The target was the helix-hairpin-helix DNA-binding motif class 1 domain-containing protein from Thioalkalivibrio.

Target sequence: MALGLSLGSPVTAGEQVPVNVNSAPLEELVTLSNVGEVTARAILEHREEHGDFESVQALTEVSGIGERTVEMNLDRIELE

Starting antibody Fv, numbered sequentially along each chain: VH: EVTLKESGPALVKPTQTLTLTCTFSGFSLATGGGGGGWIRQPPGKALEWLANIDRNDRKAYNPSLKNRLTISKDTSKNQVVLTMTNMDPVDTATYYCARTRLETFDVWGQGTMVTVSS VL: DIQMTQSPSSLSASVGDRVTITCLASEDILNFLAWYQQKPGKAPKLLIYAADDLQSGVPSRFSGSGSGTDYTLTISSLQPEDFATYYCQQYFREPWTFGGGTKVEIK

Predicted complex (target, then binder):
């Protein structure tokens, strides 16, 4: 797959930049819908305490993230 | 209790490469869920962030140092290592390592003074 | 880069005084702000993270407040052991940046 080559391509307008929830810094995490300071910190806490998210649905284990928040961000969330 | 200790040379000549090692005790870099970073402080001056490496080996550097920095993590030795090339007298400072948890520096080493002079 | 402007650069106060230190960010940092205390000859110590959360073991006379670009550290009743330089630091966007420090002196 040419995913590494795709990183050199311009990102399409419309805020469709992917966010890797297992490695993204705070400034990227807060770009997810319904994810502010408290929820972004909770994502970091989960990564530090439990390791990588193994599925997109595992994000619901984070305080402040429900199925609606996952659904709103489905097209942006990556696990790598 | 978590402790960090910096080690490295106290005196470096201009143009040489500085290598500093931070050894963690009471916290495992392999399994503990956090990372390590480096901060320096010239005598009588403010703190300056240099670099950080997180639990997933994501590295971040202060761009003002023009790619002079390399940070790495050796989990088998429980160490974080900073390399800084082309040292200059203006780089004379106390160098601190610190544990990064939730992107803040919650435990600091005692610091090591590095003097850069002929 | 996000610049952190700390004020005042120094202050003198008496034991028992209420002390307020201000930190201004050049852009919104979404409460990703920490405060550190550094005593002479010692490493910094984390006091407050997330703008207003007190680190474990820090006396309750220390508190943080603010949002957006304006943040404040308050010491409600200054004690002799509070002589130190205080630094704010934003950790919202890399490079993580510190304020210039506020030196608190007694008297």
């Amino acid at each position: 797959m040419a995913l590494g080559l795709s990183l050199g391509s311009p990102v399409t307008a419309g805020e469709q930049v992917p966010v890797n929830v297992n490695s993204a810094p705070l400034e990227e995490l807060v770009t997810l819908s319904n994810v502010g300071e408290v929820t972004a910190r909770a994502i970091l806490e989960h990564r530090e305490e439990h390791g990588d998210f193994e599925s997109v649905q595992a994000l619901t284990e984070v305080s402040g993230i429900g199925e609606r928040t996952v659904e709103m961000n489905l097209d942006r969330i990556e696990l790598e | 209790e978590v402790t960090l200790k910096e080690s490295g040379p106290a005196l470096v000549k201009p143009t040489q490469t500085l290598t500093l090692t931070c050894t963690f005790s009471g916290f495992s870099l392999a399994t503990g869920g956090g990372g390590g970073g480096w901060i320096r402080q010239p005598p009588g001056k403010a703190l300056e962030w240099l670099a950080n490496i997180d639990r997933n080996d994501r590295k971040a550097y202060n761009p003002s140092l023009k790619n002079r920095l390399t940070i790495s993590k050796d989990t088998s030795k429980n160490q974080v290592v900073l390399t800084m090339t082309n040292m200059d007298p203006v780089d004379t400072a106390t160098y601190y390592c610190a544990r990064t948890r939730l992107e803040t520096f919650d435990v600091w080493g005692q610091g090591t003074m590095v003097t850069v002079s002929s | 880069d996000i610049q952190m402007t700390q004020s005042p650069s120094s202050l003198s106060a008496s034991v028992g005084d209420r002390v307020t230190i201000t930190c201004l960010a050049s852009e919104d940092i979404l409460n990703f702000l920490a405060w550190y205390q550094q005593k002479p000859g010692k490493a910094p110590k984390l006091l407050i993270y997330a703008a207003d959360d007190l680190q474990s073991g820090v006396p309750s006379r220390f508190s943080g407040s603010g949002s957006g670009t304006d943040y404040t550290l308050t010491i409600s009743s200054l004690q002799p052991e509070d002589f130190a330089t205080y630094y704010c630091q934003q950790y919202f966007r890399e490079p993580w940046t510190f304020g210039g420090g506020t030196k608190v002196e007694i008297k």

All structures and outcomes here were computed, so they reflect predicted binding rather than measured affinity.

## Mutant 1

The first mutant combined heavy-chain p.Gly33Val and p.Arg101Lys with light-chain p.Tyr49Ile and p.Phe92Tyr. Heavy-chain Gly33 had grazed target Glu48, with which heavy-chain Arg101 formed a salt bridge. Light-chain Tyr49 had brushed target Arg41, and light-chain Phe92 had rested against target Glu27 and Val30.

The likely effect of these mutations was much weaker predicted binding. No reliable pose emerged, and the loss could not be assigned to any one change. The starting antibody remained the working design.

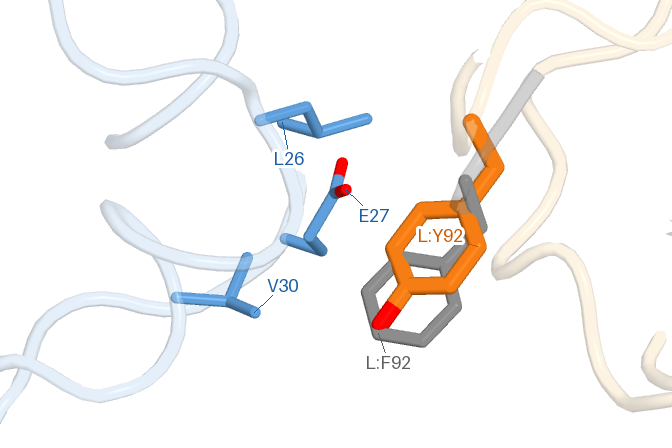
Light-chain p.Phe92Tyr, with the old side chain in gray, the new one in orange, and target Leu26, Glu27 and Val30 in blue. Each close-up shows one of several predicted models, with close polar atoms joined by dashes; a bond that most other predictions lack is treated as absent in the text.

## Mutant 2

Heavy-chain p.Arg55Asp reversed a charge in CDR-H2, where the arginine had lain against target Gly51 and formed a salt bridge with target Asp52.

According to the model, this mutation greatly diminished binding, and it was dropped. The antibody could not be placed with confidence. A carboxylate facing target Asp52 probably turned an attraction into a repulsion.

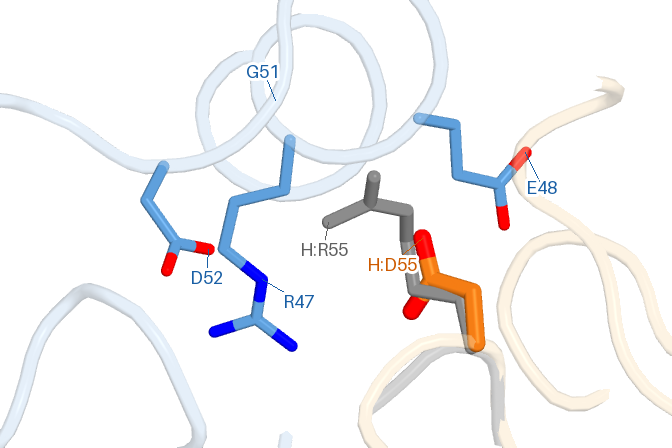
Heavy-chain p.Arg55Asp, overlaid on the earlier design's pose, with target Arg47, Glu48, Gly51 and Asp52.

## Mutant 3

Light-chain p.Phe32Tyr added a hydroxyl to a CDR-L1 ring that had nestled against target Leu26, Val30 and Glu37.

The antibody carrying it fell far short of the working design in predicted binding and was set aside. Its pose was uncertain, but the largely nonpolar contact may have offered the hydroxyl neither room nor a suitable hydrogen bond.

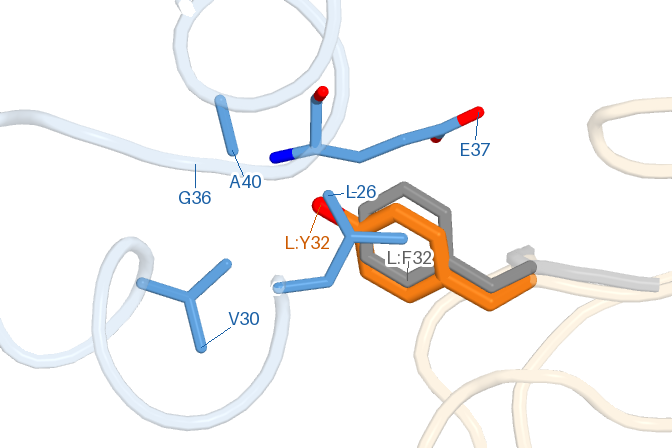
Light-chain p.Phe32Tyr with target Leu26, Val30, Glu37 and Ala40.

## Mutant 4

Heavy-chain p.Gly32Ser in CDR-H1 was paired with light-chain p.Gln55Glu in CDR-L2. The glycine had only skimmed target Glu48, and the glutamine had made no lasting target contact.

In the prediction, the pair seemed to do essentially nothing, so the working design was unchanged. Neither new residue engaged the target steadily, which plausibly explained the neutral result, although light-chain Phe32 lost its contact with target Val30.

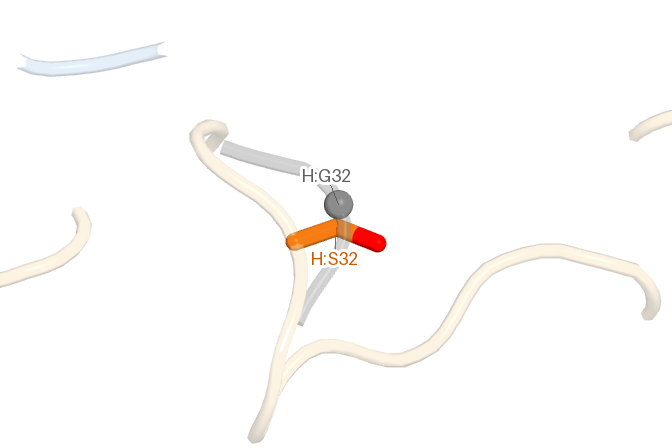
Heavy-chain p.Gly32Ser, with no target residue near enough to draw.

## Mutant 5

Heavy-chain p.Gly33Thr came with light-chain p.Asn31Ser. The glycine had lightly touched target Glu48, while the CDR-L1 asparagine had leaned on target Glu37 and hydrogen-bonded to it.

This mutant's predicted affinity decreased, and it was not kept. There was no dependable pose to inspect. Serine may have been too short to preserve the hydrogen bond, or branched threonine may have strained CDR-H1.

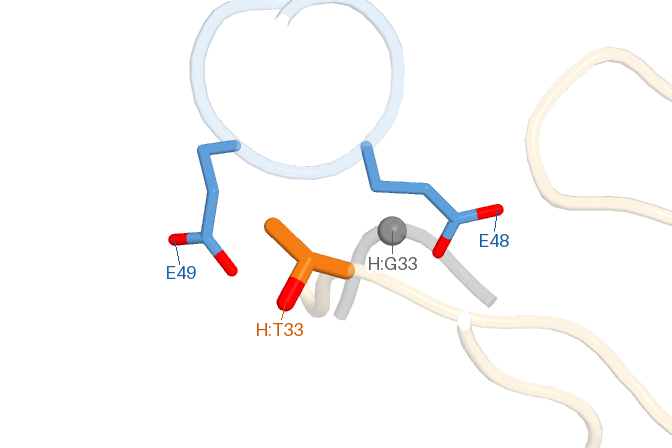
Heavy-chain p.Gly33Thr with target Glu48 and Glu49.

## Mutant 6

Light-chain p.Phe92Lys and p.Arg93Lys altered adjacent CDR-L3 positions. The phenylalanine had covered target Glu27 and Val30, and the arginine had formed a salt bridge with that same glutamate.

With both lysines swapped in, the antibody ended up a far weaker binder in the model and was discarded. Its placement was unresolved. Trading an aromatic ring for a charge beside target Val30 was a plausible cost, though the two changes were not separated here.

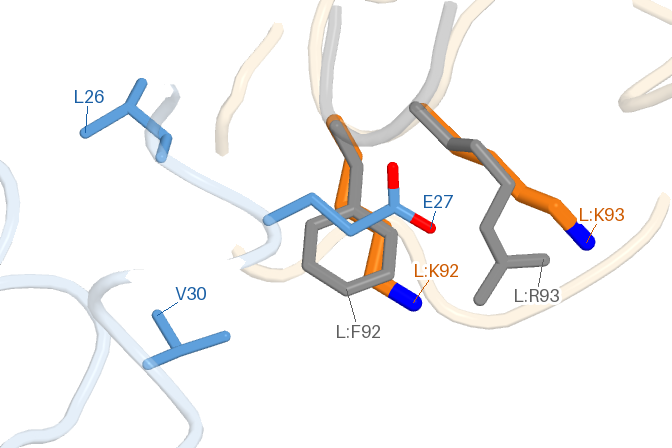
Light-chain p.Phe92Lys and p.Arg93Lys with target Leu26, Glu27 and Val30.

## Mutant 7

Light-chain p.Phe32Trp and p.Tyr91Phe changed two rings that had both contacted target Leu26. Light-chain Phe32 had also reached target Val30 and Glu37.

The expected effect was weaker binding, and neither mutation was retained. No trustworthy pose was obtained. Together with mutant 3, this suggested that light-chain position 32 had little room beyond a phenylalanine, although the hydroxyl lost from light-chain position 91 could also have mattered.

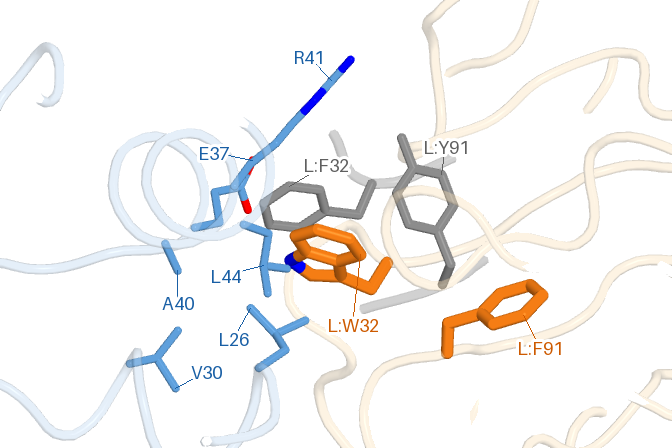
Light-chain p.Phe32Trp and p.Tyr91Phe with target Leu26, Val30, Glu37, Arg41 and Leu44.

## Mutant 8

Heavy-chain p.Gly33Asn, made alone, replaced the CDR-H1 glycine that had grazed target Glu48.

From what the model said, it sharply diminished binding, so glycine stayed. With the pose in doubt, contacts could not explain the loss. Asparagine may have fitted this loop's shape poorly.

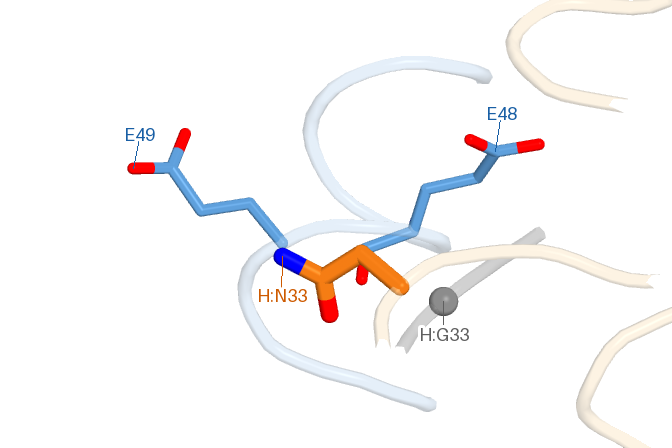
Heavy-chain p.Gly33Asn with target Glu48 and Glu49.

## Mutant 9

Heavy-chain p.Gly34Lys put a long, positive side chain at a CDR-H1 position that had lacked any steady target contact.

The antibody carrying it outperformed the working design in predicted binding and took its place. The lysine lay against target Glu48 and formed a salt bridge with it, while heavy-chain Arg101 lost its own bridge to that residue. Heavy-chain Arg55 also came near the like-charged target Arg47. Added packing and positive charge at the acidic end of this target helix probably outweighed those costs.

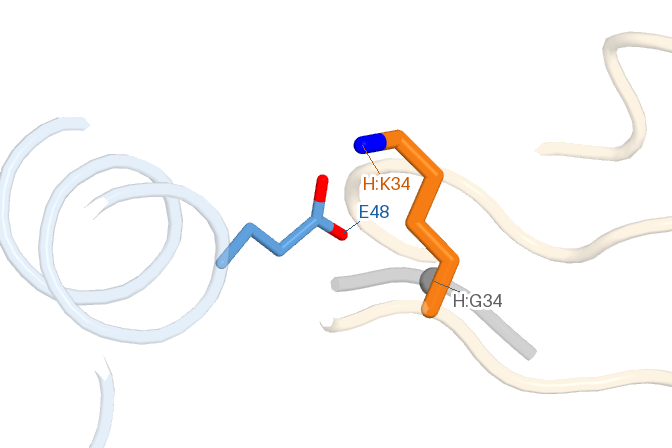
Heavy-chain p.Gly34Lys with target Glu48.

## Mutant 10

Heavy-chain p.Asn56Glu and p.Glu103Leu were combined with light-chain p.Leu30Tyr and p.Asn31Gly. Heavy-chain Asn56 had hydrogen-bonded to target Asp52 and the target Asn22 backbone, and heavy-chain Glu103 had contacted target Leu26 and Leu44. Light-chain Leu30 had met target Val30, and light-chain Asn31 had hydrogen-bonded to target Glu37.

The combination seemed to hurt predicted binding badly and was dropped. Heavy-chain Glu56 sat against the like-charged target Asp52, while heavy-chain Leu103 kept both leucine contacts. Light-chain Tyr30 lay against target Glu37, light-chain Gly31 made no steady contact, and heavy-chain Lys34 lost its salt bridge. Repulsion and lost hydrogen bonds probably outweighed new polar contacts from heavy-chain Arg55 and Arg58.

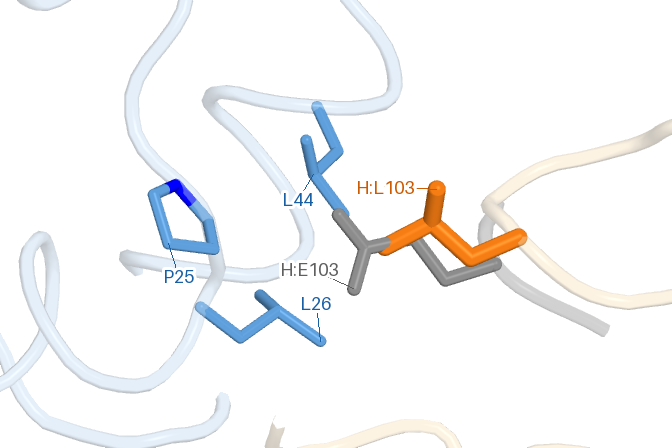
Heavy-chain p.Glu103Leu with target Pro25, Leu26 and Leu44.

## Mutant 11

Heavy-chain p.Gly33His was paired with light-chain p.Arg93Lys. The glycine had scarcely reached target Glu48, whereas the arginine had made both packing and a salt bridge with target Glu27.

The mutant's computed affinity increased, and it became the working design. The histidine settled against target Glu48 and Gly51. The new lysine still touched target Glu27 but formed no salt bridge, and heavy-chain Lys34 lost its bridge to target Glu48. The histidine's added surface may have compensated, though neither mutation was tested alone. Evidently heavy-chain position 33 did not strictly require glycine.

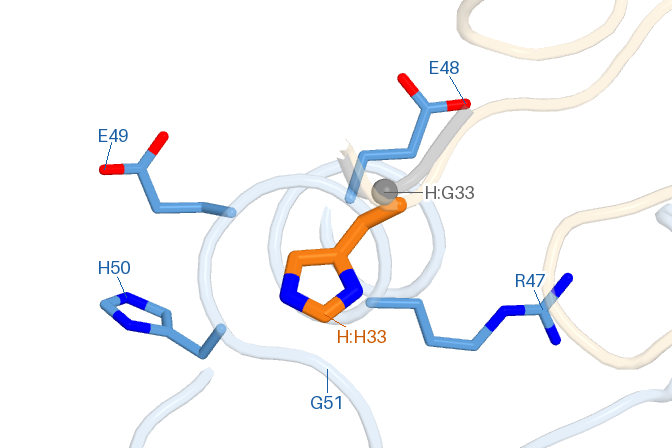
Heavy-chain p.Gly33His with target Arg47, Glu48, Glu49, His50 and Gly51.

## Mutant 12

Light-chain p.Trp96Tyr replaced a CDR-L3 tryptophan that had made no consistent target contact.

With tyrosine swapped in, the antibody ended up a weaker predicted binder, and the working design stood. The tyrosine just reached target Pro25. Heavy-chain His33 and Arg58 gained contacts with target His50 and Ser23, respectively, while heavy-chain Glu103 lost target Leu44. The smaller ring may have shifted neighboring loops, but these contacts gave no clear explanation.

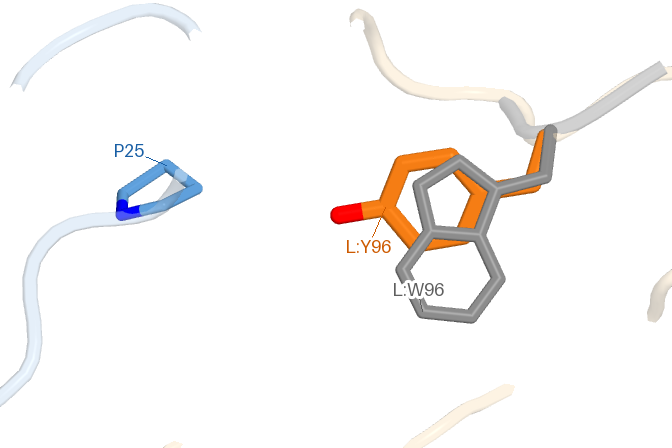
Light-chain p.Trp96Tyr with target Pro25.

## Mutant 13

Heavy-chain p.Asn56Asp and p.Arg58Trp came with light-chain p.Tyr49Pro and p.Phe92Tyr. Heavy-chain Asn56 had hydrogen-bonded to target Asn22 and Asp52, and heavy-chain Arg58 had rested on target Pro25. Light-chain Tyr49 had brushed target Arg41, and light-chain Phe92 had spanned target Leu26, Glu27 and Val30.

The predicted effect was much weaker binding, and all four were discarded. No convincing pose was found. An acid near target Asp52 and a proline in the light-chain framework were both plausible, unproven causes.

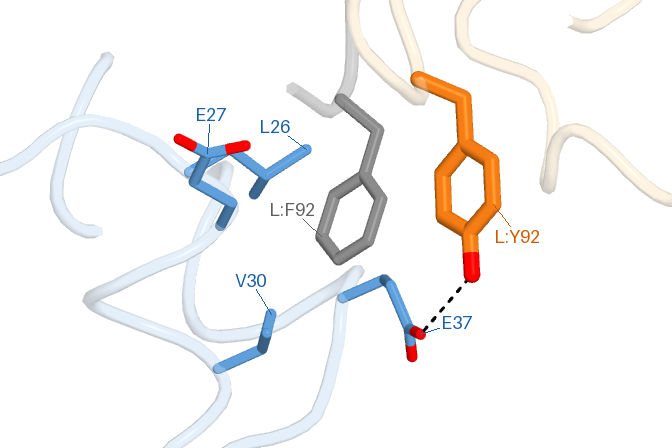
Light-chain p.Phe92Tyr with target Leu26, Glu27, Val30 and Glu37.

## Mutant 14

Heavy-chain p.His33Gly, p.Asp54Tyr and p.Thr100Val were combined with light-chain p.Trp96Tyr. The histidine had contacted target Glu48 and Gly51. The CDR-H2 aspartate had grazed target Ser23, the CDR-H3 threonine had skimmed target Glu48, and the tryptophan had lacked a steady target partner.

According to the model, this set greatly enhanced binding, and it became the working design. The new residues touched little: heavy-chain Gly33 and Val100 brushed target Glu48, light-chain Tyr96 brushed target Pro25, and heavy-chain Tyr54 made no lasting contact. Elsewhere, heavy-chain Arg55 gained a hydrogen bond to the target Glu48 backbone and packing against target Gly51, while leaving target Asn22 and the like-charged Arg47. Heavy-chain Asn56 gained packing with target Asp52, and heavy-chain Lys34 loosened from target Glu48.

The benefit was therefore probably indirect, perhaps through a better-seated CDR-H2 with one less negative charge. No single mutation could be credited, and light-chain p.Trp96Tyr had been unfavorable alone.

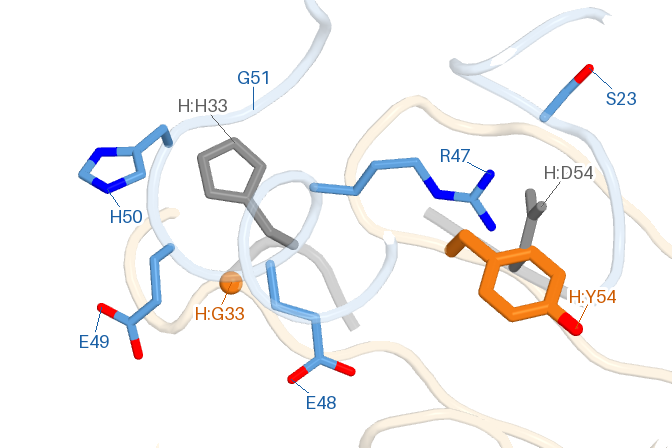
Heavy-chain p.His33Gly and p.Asp54Tyr with target Ser23 and Arg47 through Gly51.

## Mutant 15

Heavy-chain p.Gly33Asn and p.Lys34Phe replaced two CDR-H1 residues that had each made only glancing contact with target Glu48.

The antibody carrying both underperformed the working design by a wide margin in predicted binding and was not kept. Both new side chains pressed against target Glu48, but heavy-chain Arg55 lost target Gly51 and light-chain Tyr49 lost its packing with target Arg41. The asparagine had already been costly alone, and removing a positive charge beside the glutamate may have added to the damage.

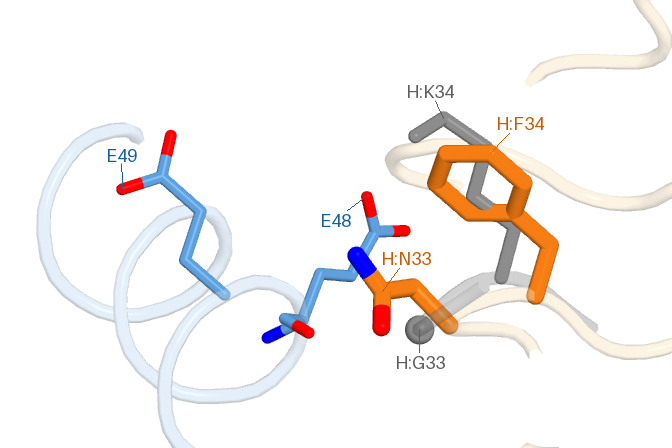
Heavy-chain p.Gly33Asn and p.Lys34Phe with target Glu48 and Glu49.

## Mutant 16

Heavy-chain p.Arg101Ile removed a CDR-H3 charge that by then had only slight contact with target Glu48.

The change seemed to hurt modelled binding, so arginine stayed. Isoleucine touched the glutamate just as lightly, and light-chain Tyr49 no longer rested on target Arg41. The arginine may have supplied longer-range attraction to this acidic patch even without a salt bridge.

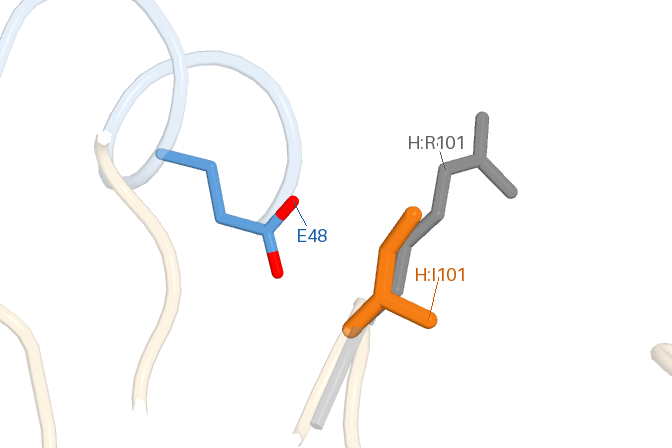
Heavy-chain p.Arg101Ile with target Glu48.

## Mutant 17

Heavy-chain p.Asn56Asp exchanged an amide for a similarly sized acid in CDR-H2. The asparagine had lain against target Asp52, hydrogen-bonding to it and to the target Asn22 backbone.

The mutant's predicted affinity decreased steeply, and it was rejected. The aspartate only grazed target Asn22 and Ser23, and light-chain Phe92 lost its contact with target Leu26 and its backbone hydrogen bond to target Glu27. New salt bridges from heavy-chain Lys34 and Arg55 did not compensate. As with glutamate in mutant 10, the likely problem was replacing a hydrogen-bond donor with a negative charge near target Asp52.

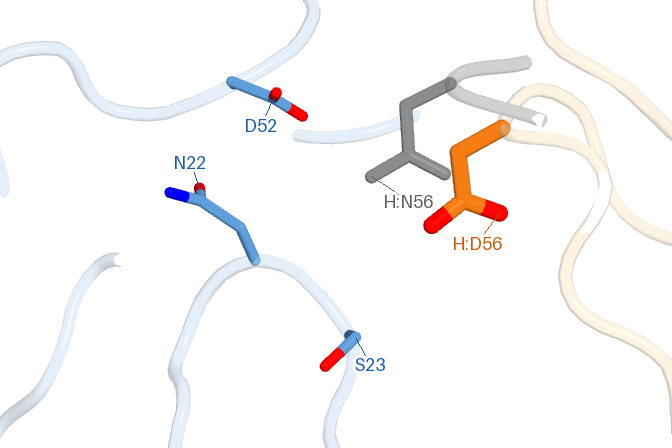
Heavy-chain p.Asn56Asp with target Asn22, Ser23 and Asp52.

## Final design

Mutant 14 was the best overall, with far stronger predicted binding than the start and a confidently modelled interface. It carried heavy-chain p.Gly34Lys, p.Asp54Tyr and p.Thr100Val, plus light-chain p.Arg93Lys and p.Trp96Tyr.

Final sequence: VH: EVTLKESGPALVKPTQTLTLTCTFSGFSLATGGKGGGWIRQPPGKALEWLANIYRNDRKAYNPSLKNRLTISKDTSKNQVVLTMTNMDPVDTATYYCARVRLETFDVWGQGTMVTVSS VL: DIQMTQSPSSLSASVGDRVTITCLASEDILNFLAWYQQKPGKAPKLLIYAADDLQSGVPSRFSGSGSGTDYTLTISSLQPEDFATYYCQQYFKEPYTFGGGTKVEIK

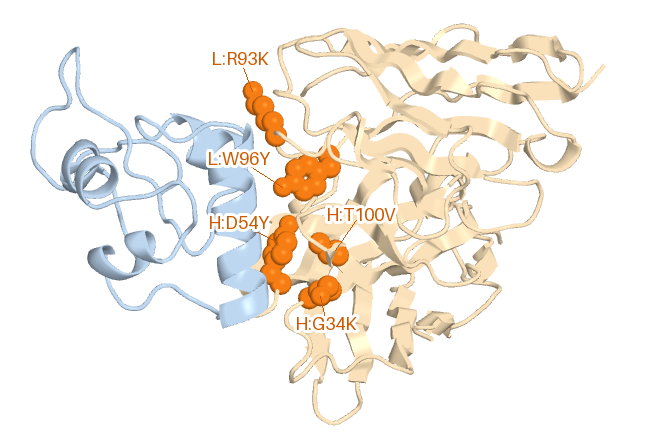
The whole final complex, with the target in pale blue, the antibody in pale orange, and side chains that differ from the start as orange spheres.

Around target Glu48 and Asp52, the predictions favored positive charge and hydrogen-bond donors: heavy-chain Lys34, Arg55, Asn56 and Arg101, each supported by a single-mutation comparison. Individual salt bridges came and went, so the region's overall charge may have mattered more than any one pairing.

Around target Leu26 and Val30, the favored design used aromatic and nonpolar side chains at light-chain Leu30, Phe32, Tyr91 and Phe92, with the clearest evidence for Phe32. Light-chain Asn31 supplied a hydrogen bond to target Glu37. Heavy-chain Leu102 lay along target Leu44, Glu45 and Glu48, and light-chain Asp53 paired with target Arg41, though neither antibody residue was varied.

The predictions argued against acids at heavy-chain positions 55 and 56, larger rings at light-chain position 32, and hydrophobic replacements for the positive residues near target Glu48. At heavy-chain position 33, they favored designs with glycine or histidine and disfavored asparagine, while valine and threonine appeared only in unfavorable combinations.